Student: A tryptophan on a strand near the target's N terminus stands out in this site. The target is a DUF4189 domain-containing protein from Stenotrophomonas, and the binder is a helical miniprotein of 82 residues.

Target sequence: MGEWVKTWGALAGSSSGSEGGASVGEPSERAAKGTAISNCEKNGGRCRIEFTYQNQCVAAVTSELASTGTQYASSGTVESAGEQAMRDCQAAGGAHCKMIYSACSAPIFRKY

Starting binder: MTFKEMEEQIDETVKEQEKKAKKLIKKGDKKKMKLLMKEIRSFEDYLIDLFEGTNDPKDRKLVKKFLKKSKKILRKLRKALQ

Predicted structure:
Amino acid sequence: MGEWVKTWGALAGSSSGSEGGASVGEPSERAAKGTAISNCEKNGGRCRIEFTYQNQCVAAVTSELASTGTQYASSGTVESAGEQAMRDCQAAGGAHCKMIYSACSAPIFRKY
Amino acid sequence: MTFKEMEEQIDETVKEQEKKAKKLIKKGDKKKMKLLMKEIRSFEDYLIDLFEGTNDPKDRKLVKKFLKKSKKILRKLRKALQ
């Protein structure tokens, strides 16, 4: 007997877009953010949180145009998240939009 | 993880819950039946998040199917607790 516990994921990036970090399966939004930042800054850069999600999948889509930025979406599947992020990139005027990251943060079972 | 892999894990989980429910109802273990209901409800919360976060109609239909199975198990447990 036990309970299913939601998990969190986060994505972090540098202002230049050259560094990235991610987390999945964390017990809280705060823990997910901390891990993503730590992973992004492991080589000494400065990073910020770009996206958080829970119990879902994420996709990140970017384009050749730096002004478009990276578009993030979450959904129940990577496929659905990717389709939404792709539409967002294209709507923002992106050129040659492509997915650069995807992952899922599924709930975990915790026994009593 | 693909949706097919996720579906397989969900299906296995619901099958295990149904098996546990049948066993506990047969034994008349009301305390454990109440605990299992809490476990099932916590899994329903995930299924609801998944349904609301999924846009593909076929995937939404499948998640809804698992939600219906979950609610059937809960009804059986509630009836046995009366």

Tutor: That is target Trp4, which lies against binder Thr13, Ser42 and Phe43. Every structure and binding effect we discuss is computed, not measured. Mutations are always in the binder, each made on the best version so far, the working design.

Student: Binder Phe3 rests on target Thr77, while Ser42 lies against target Trp4 and hydrogen-bonds to its backbone. Is it true that Phe3Leu/Ser42Asn would leave binding unaffected?

Tutor: No, predicted binding drops, and the binder cannot be placed reliably. Asparagine may be too long for serine's backbone bond, though the two mutations are not separated here.

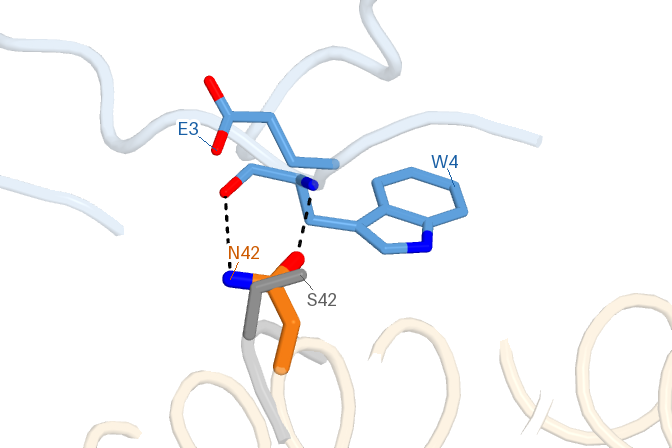
Ser42Asn beside target Glu3 and Trp4, with the old side chain gray, the new one orange and target residues blue. These views use one predicted model apiece and draw its polar contacts as dashes; the text counts only contacts that most of the models share.

Student: Binder Thr13 touches target Trp4, and Leu50 touches target Gly76. After Thr13Ile/Leu50Phe, does the binder attach better?

Tutor: No, it is predicted to attach about as before. Both new residues keep the same partners, so the added hydrophobic bulk seems tolerated without offering anything. The starting design stays.

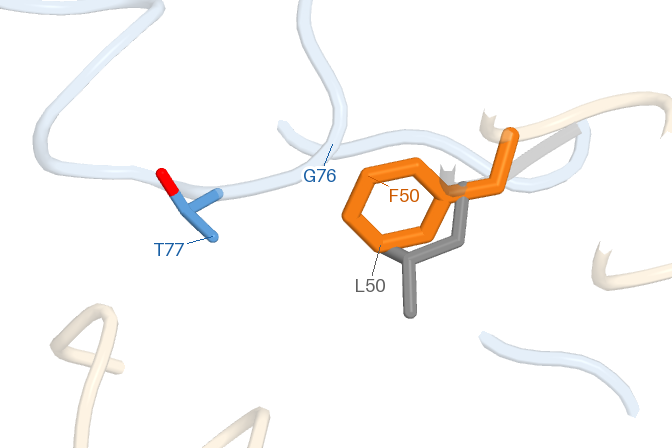
Leu50Phe with target Gly76 and Thr77.

Student: Ser42 bonds to target Trp4, and Thr54, in a binder loop, grazes target Ser75 and Gly76. Does Ser42Lys/Thr54Trp bind less well than the working design?

Tutor: Yes, less well in the prediction, with no dependable arrangement of the complex. Both replacements are much larger, and either could crowd the interface.

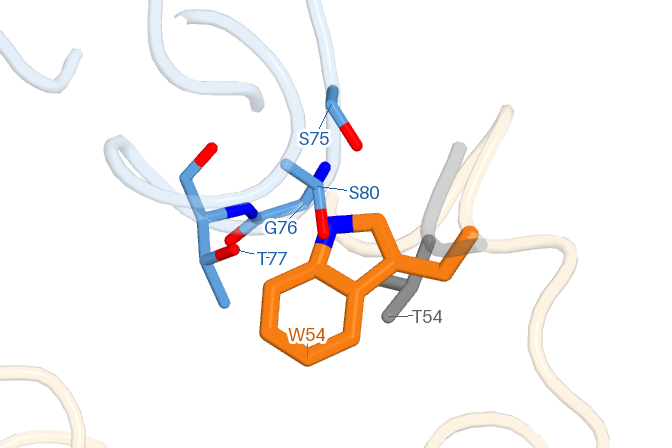
Thr54Trp, laid onto the earlier design's pose, with target Ser75, Gly76, Thr77 and Ser80.

Student: Phe3, in the binder's first helix, meets target Thr77, while Lys38, in the second, has no lasting partner. Would Phe3Leu/Lys38Arg leave binding unaffected?

Tutor: No, predicted binding rises, and this becomes the working design. Leu3 brushes target Thr77 and Glu79, and Arg38 brushes target Glu3 and Tyr112. Arginine may complement the charge of Glu3, but such light contacts explain little, and neither mutation can take sole credit.

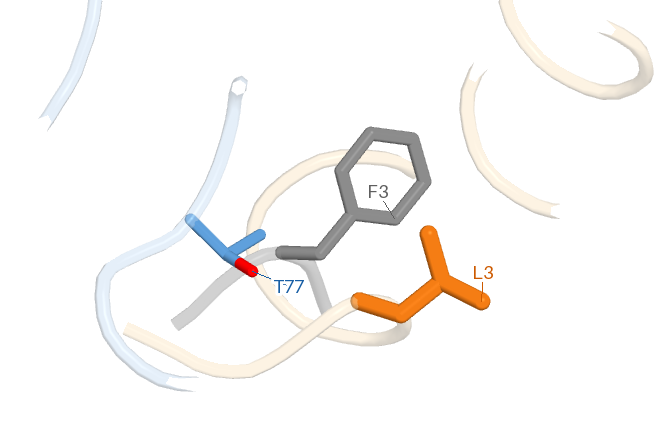
Phe3Leu near target Thr77, with the old binder laid onto the new pose.

Student: Leu3 lightly touches target Thr77 and Glu79, as Leu35 does target Met1. Could you say whether the binder attaches better after Leu3Ser/Leu35Trp?

Tutor: No, modelled attachment is about as before, so neither is kept. Ser3 retains the light contacts and Trp35 settles against target Met1, but binder Leu36 loses that methionine and Glu39 loses target Gly2. The gains and losses may cancel.

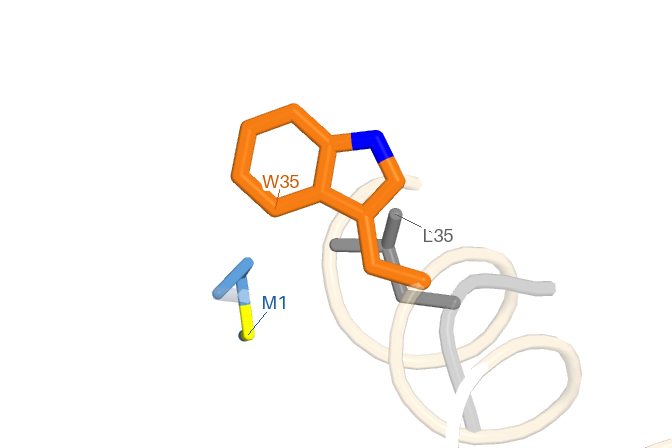
Leu35Trp with target Met1.

Student: In the second helix, Glu39 hydrogen-bonds to the backbone of target Gly2 and leans on target Phe109, while Phe43 meets target Trp4. Does Glu39Ile/Phe43His bind less well?

Tutor: Yes, it is predicted to bind far less well, and its position becomes uncertain. Isoleucine cannot supply that hydrogen bond, and histidine is a more polar neighbor for tryptophan, so either could be responsible.

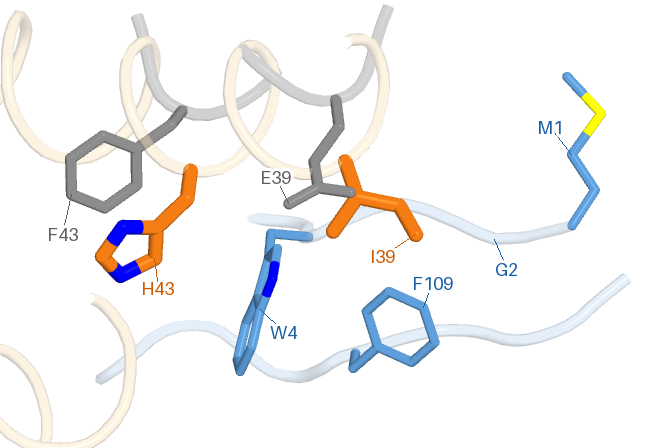
Glu39Ile/Phe43His with target Met1, Gly2, Trp4 and Phe109.

Student: Leu35, also in the second helix, still only skims target Met1. Would Leu35His leave binding unaffected?

Tutor: No, binding is expected to drop. Histidine lies against the methionine, and binder Glu39 again loses target Gly2. Perhaps this smaller, more polar ring compensates less well than tryptophan.

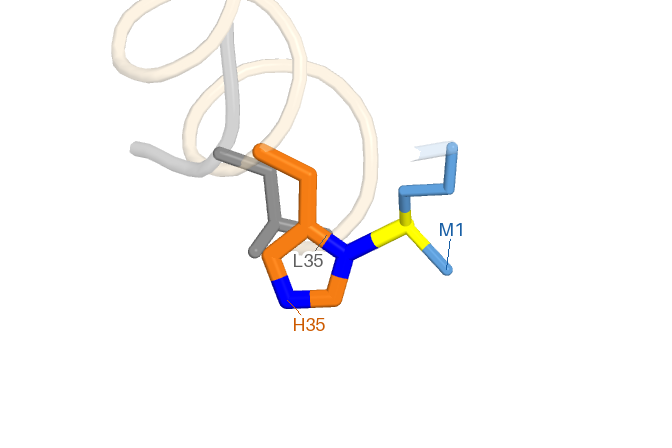
Leu35His with target Met1.

Student: Further along that helix, Leu50 grazes target Asn55, Gln56 and Gly76. Does the binder attach better after Leu50Tyr?

Tutor: No, predicted attachment is far weaker, with no trustworthy placement. Phenylalanine is tolerated here in an earlier design, so tyrosine's extra hydroxyl may be hard to accommodate, though those designs also differ elsewhere.

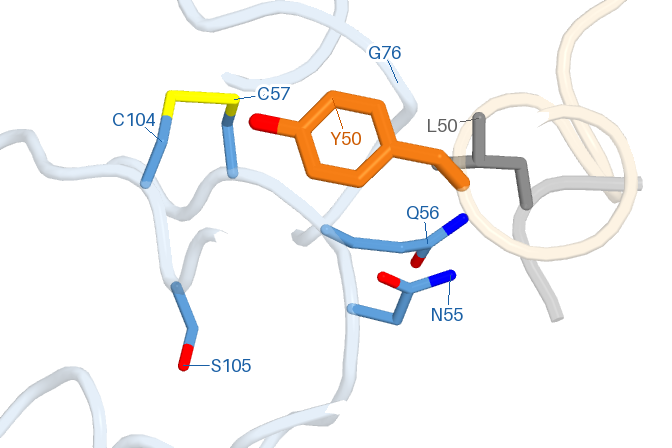
Leu50Tyr with target Asn55, Gln56, Cys57, Gly76, Cys104 and Ser105.

Student: Gly53 ends the second helix, just within reach of target Gln56 and Ser74. Does Gly53Ser bind less well?

Tutor: Yes, computed binding is weaker. Serine rests on target Gln56 and hydrogen-bonds to it, but the backbone of binder Asp49 loses its bond to that glutamine. The new bond may displace a more useful one.

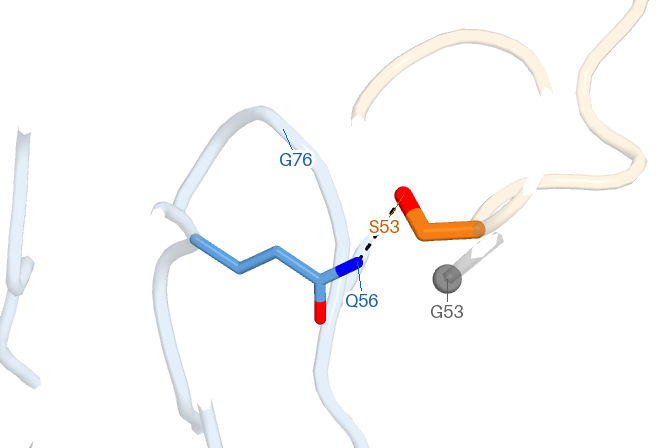
Gly53Ser with target Gln56 and Gly76.

Student: Thr2, at the binder's tip, brushes target Thr77 and Glu79, and Ser42 still bonds to target Trp4. Is it true that Thr2Tyr/Ser42Tyr would leave binding unaffected?

Tutor: No, predicted binding falls sharply, and no convincing complex emerges. Lysine, asparagine and now tyrosine at position 42 all accompany losses, which suggests little room there, although each comes with another mutation.

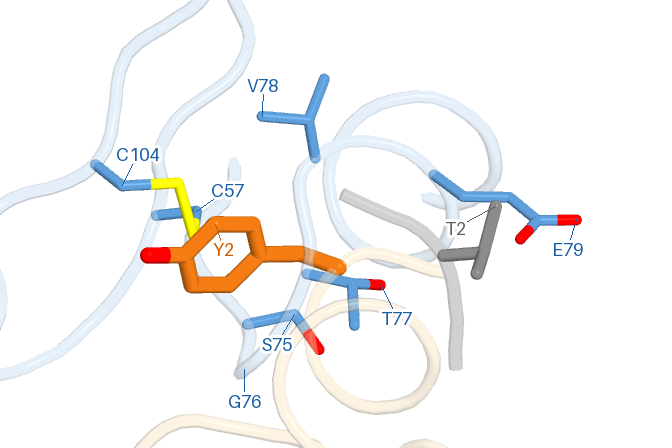
Thr2Tyr, laid onto the earlier design's pose, with target Cys57, Ser75 through Glu79, and Cys104.

Student: Thr13, in the first helix, sits against target Trp4. Does the binder attach better after Thr13Ser?

Tutor: No, it is predicted to attach less well. Serine hardly reaches the tryptophan. Since threonine and isoleucine both keep that contact, the missing methyl group probably matters.

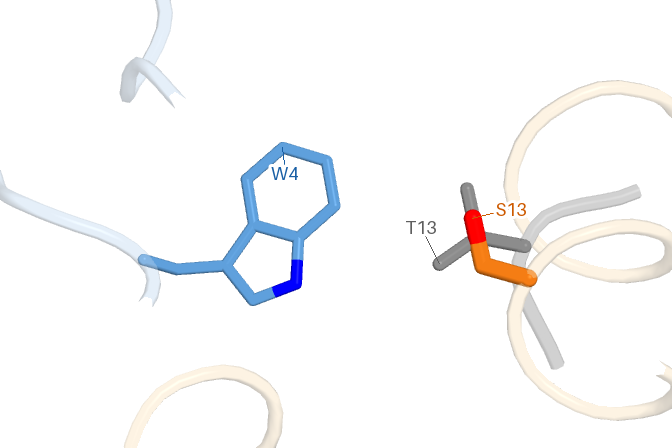
Thr13Ser with target Trp4.

Student: Asp59, in the third helix, hydrogen-bonds to target Ser75. Does Asp59Glu bind less well than the working design?

Tutor: No, it is predicted to bind better, and it is carried forward. Glutamate keeps that bond, lies against target Gly76, and adds bonds to target Thr77 and to the backbone of both. Binder Asp56 also gains a bond to target Ser80. One extra methylene apparently lets the same charge reach more of this loop.

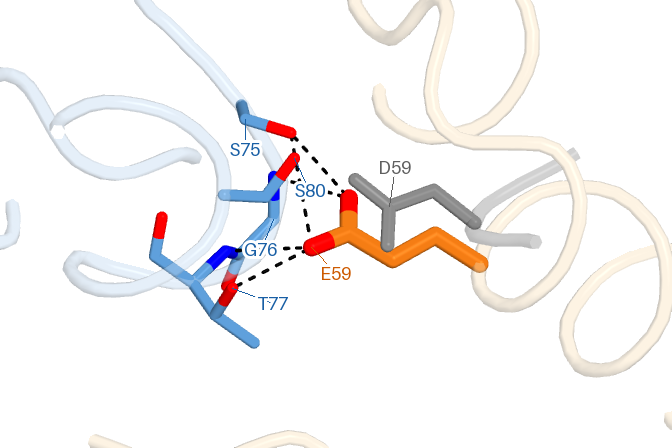
Asp59Glu with target Ser75, Gly76, Thr77 and Ser80.

Student: Thr2 skims target Thr77 and Glu79, and Met6, in the first helix, covers target Gly76 and Thr77. Would Thr2Lys/Met6Leu leave binding unaffected?

Tutor: No, modelled binding rises, and both join the working design. Each keeps its predecessor's partners, while the backbone of binder Gly53 gains a bond to target Ser74. Lysine may suit the nearby glutamate, or the less flexible leucine may steady the fit; their effects are not separated.

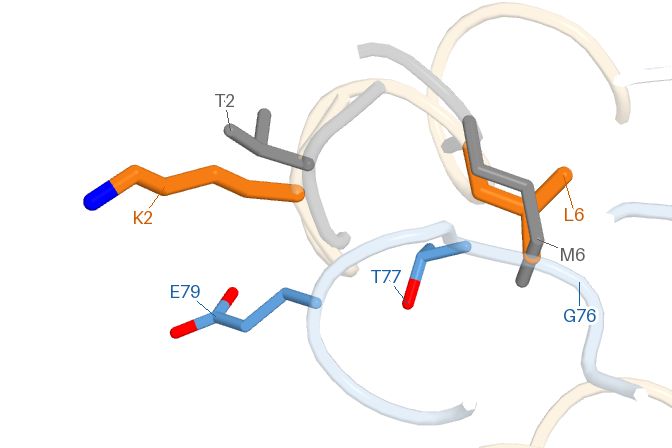
Thr2Lys/Met6Leu with target Gly76, Thr77 and Glu79.

Student: So Lys2 brushes target Thr77 and Glu79, and Gly53 bonds to target Ser74. Does the binder attach better after Lys2Thr/Gly53Ser?

Tutor: No, less well in the prediction. Thr2 grazes target Thr77, and Ser53 bonds to target Gln56. Binder Met1 gains contacts with target Cys57 and Val78, but binder Asp49 loses those with target Gln54, Asn55 and Gln56. That echoes the earlier serine result, though removing lysine may contribute.

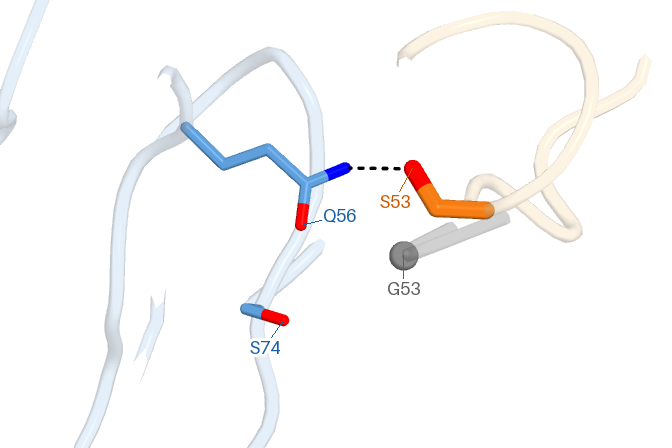
Gly53Ser with target Gln56 and Ser74.

Student: Gln9, in the first helix, has no consistent target partner. Does Gln9Phe bind less well?

Tutor: Yes, predicted binding is weaker. Yet the ring lies against target Trp4 and Pro107, and binder Met1 gains a backbone bond with target Val78. The contacts do not explain this loss.

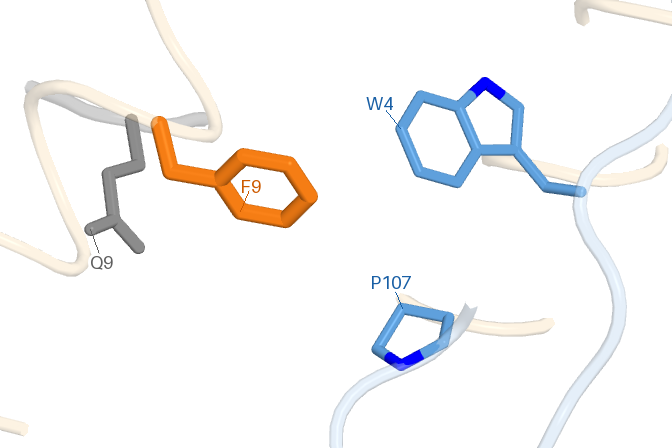
Gln9Phe with target Trp4 and Pro107.

Student: Glu39 holds target Gly2 and Phe109, and Glu59 bonds to target Ser75, Gly76 and Thr77. Is it true that Glu39Ile/Glu59Tyr would leave binding unaffected?

Tutor: No, computed binding drops steeply, and where the binder sits is unclear. Both mutations remove carboxylates that accept hydrogen bonds from the target's backbone, so two separate anchors may be lost together.

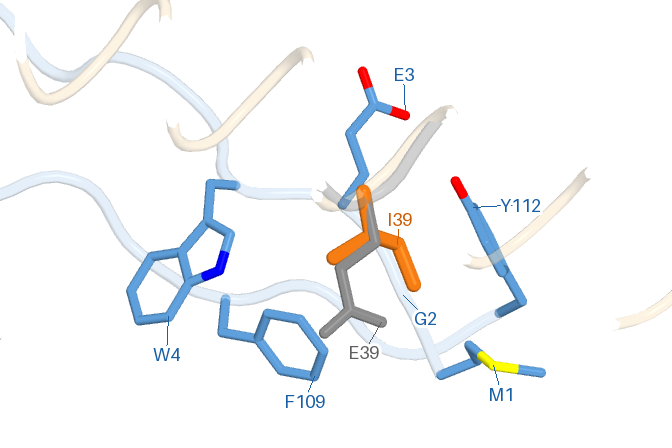
Glu39Ile, laid onto the earlier design's pose, with target Met1 through Trp4, Phe109 and Tyr112.

Student: The loop residue Thr54 now rests on target Ser75 and hydrogen-bonds to it. Does the binder attach better after Thr54Val?

Tutor: No, it is expected to attach less well. Valine still touches the serine but has no hydroxyl for the bond. Binder Gly53 loses target Ser74, and binder Asp56 loses target Ser80, which bonds to binder Glu59 instead. The hydroxyl probably helps organize this loop.

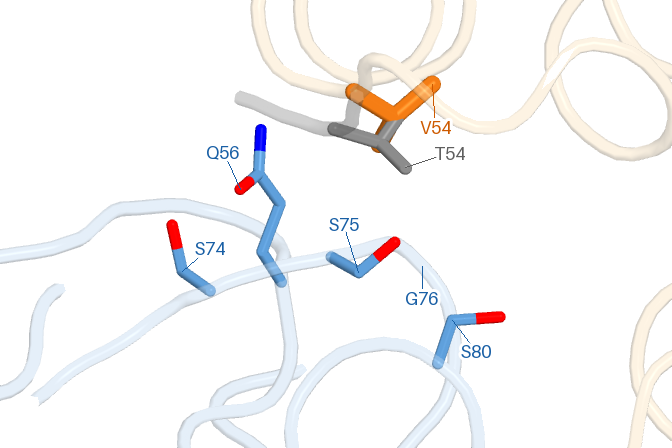
Thr54Val with target Gln56, Ser74, Ser75, Gly76 and Ser80.

Student: Gly53 keeps its backbone bond to target Ser74 in the working design. Does Gly53Ser alone, with Lys2 retained, bind less well?

Tutor: Yes, predicted binding again falls. Serine bonds to target Gln56, and binder Asp49 loses target Gln54, Asn55 and Gln56, while binder Met1 gains target Val78 and Cys104. Serine alone is enough for a loss, probably by competing for the glutamine.

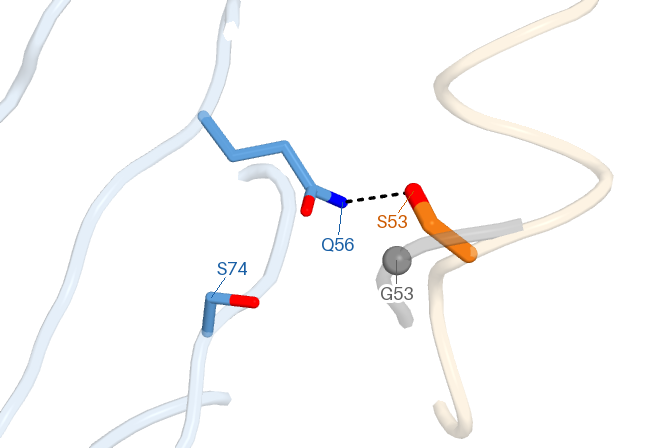
Gly53Ser beside target Gln56 and Ser74.

Student: Lys2 lightly meets target Thr77 and Glu79, and Leu50 skims target Gln56, Ser75 and Gly76. Would Lys2Ser/Leu50Thr leave binding unaffected?

Tutor: No, modelled binding drops greatly. Ser2 brushes target Thr77 through Glu79, while Thr50 bonds to target Asn55 and Gln56 and touches Gly76. Binder Met1 and Leu3 gain contacts, but Leu6 leaves target Gly76 and Thr77, and Thr13 leaves target Trp4. The first helix seems to shift, perhaps costing more than the new bonds repay.

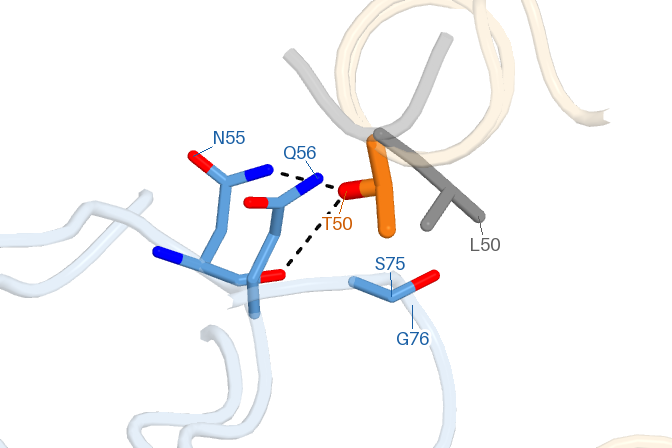
Leu50Thr with target Asn55, Gln56, Ser75 and Gly76.

Student: Which design is best overall?

Tutor: The one carrying Thr2Lys/Phe3Leu/Met6Leu/Lys38Arg/Asp59Glu. It is predicted to bind far better than the start, with a confidently modelled interface.

Final binder: MKLKELEEQIDETVKEQEKKAKKLIKKGDKKKMKLLMREIRSFEDYLIDLFEGTNDPKERKLVKKFLKKSKKILRKLRKALQ

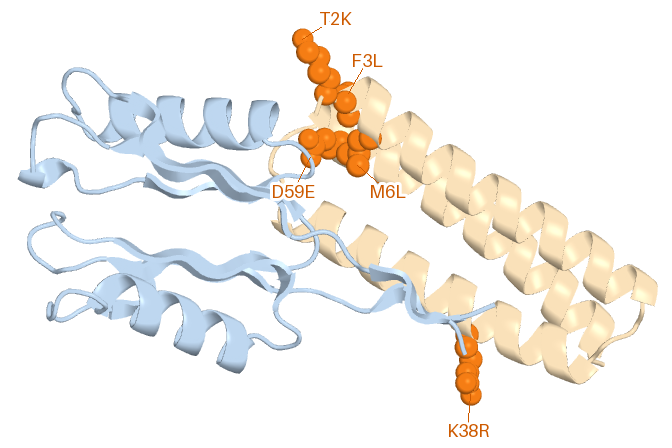
The whole final complex, with the target pale blue, the binder pale orange and side chains that differ from the start as orange spheres.

Student: What does this target want from a binder?

Tutor: The predictions favor hydrogen bonds to its exposed backbone, flanked by nonpolar contacts. Around target Trp4, that means a small serine at binder position 42, a branched side chain at 13 and probably phenylalanine at 43. Binder Glu39 bonds to target Gly2, while Leu35 and Leu36 cover target Met1. Binder Tyr46 rests on target Asn55 and Pro107, and Asp49 forms a salt bridge with target Lys6 and bonds to target Asn55 and Gln56.

Along target Ser74 through Ser80, they favor glycine at binder position 53, threonine's hydroxyl at 54 and glutamate's reach at 59, supported by Leu6 and Asp56. Lys2 with Leu6, and Leu3 with Arg38, are favored as pairs. The predictions argue against serine at 13 or 53, phenylalanine at 9, histidine at 35 and tyrosine at 50, and less directly against enlarging Ser42, removing Glu39 or putting threonine at 50. They also caution against gaining a new contact at the expense of established ones.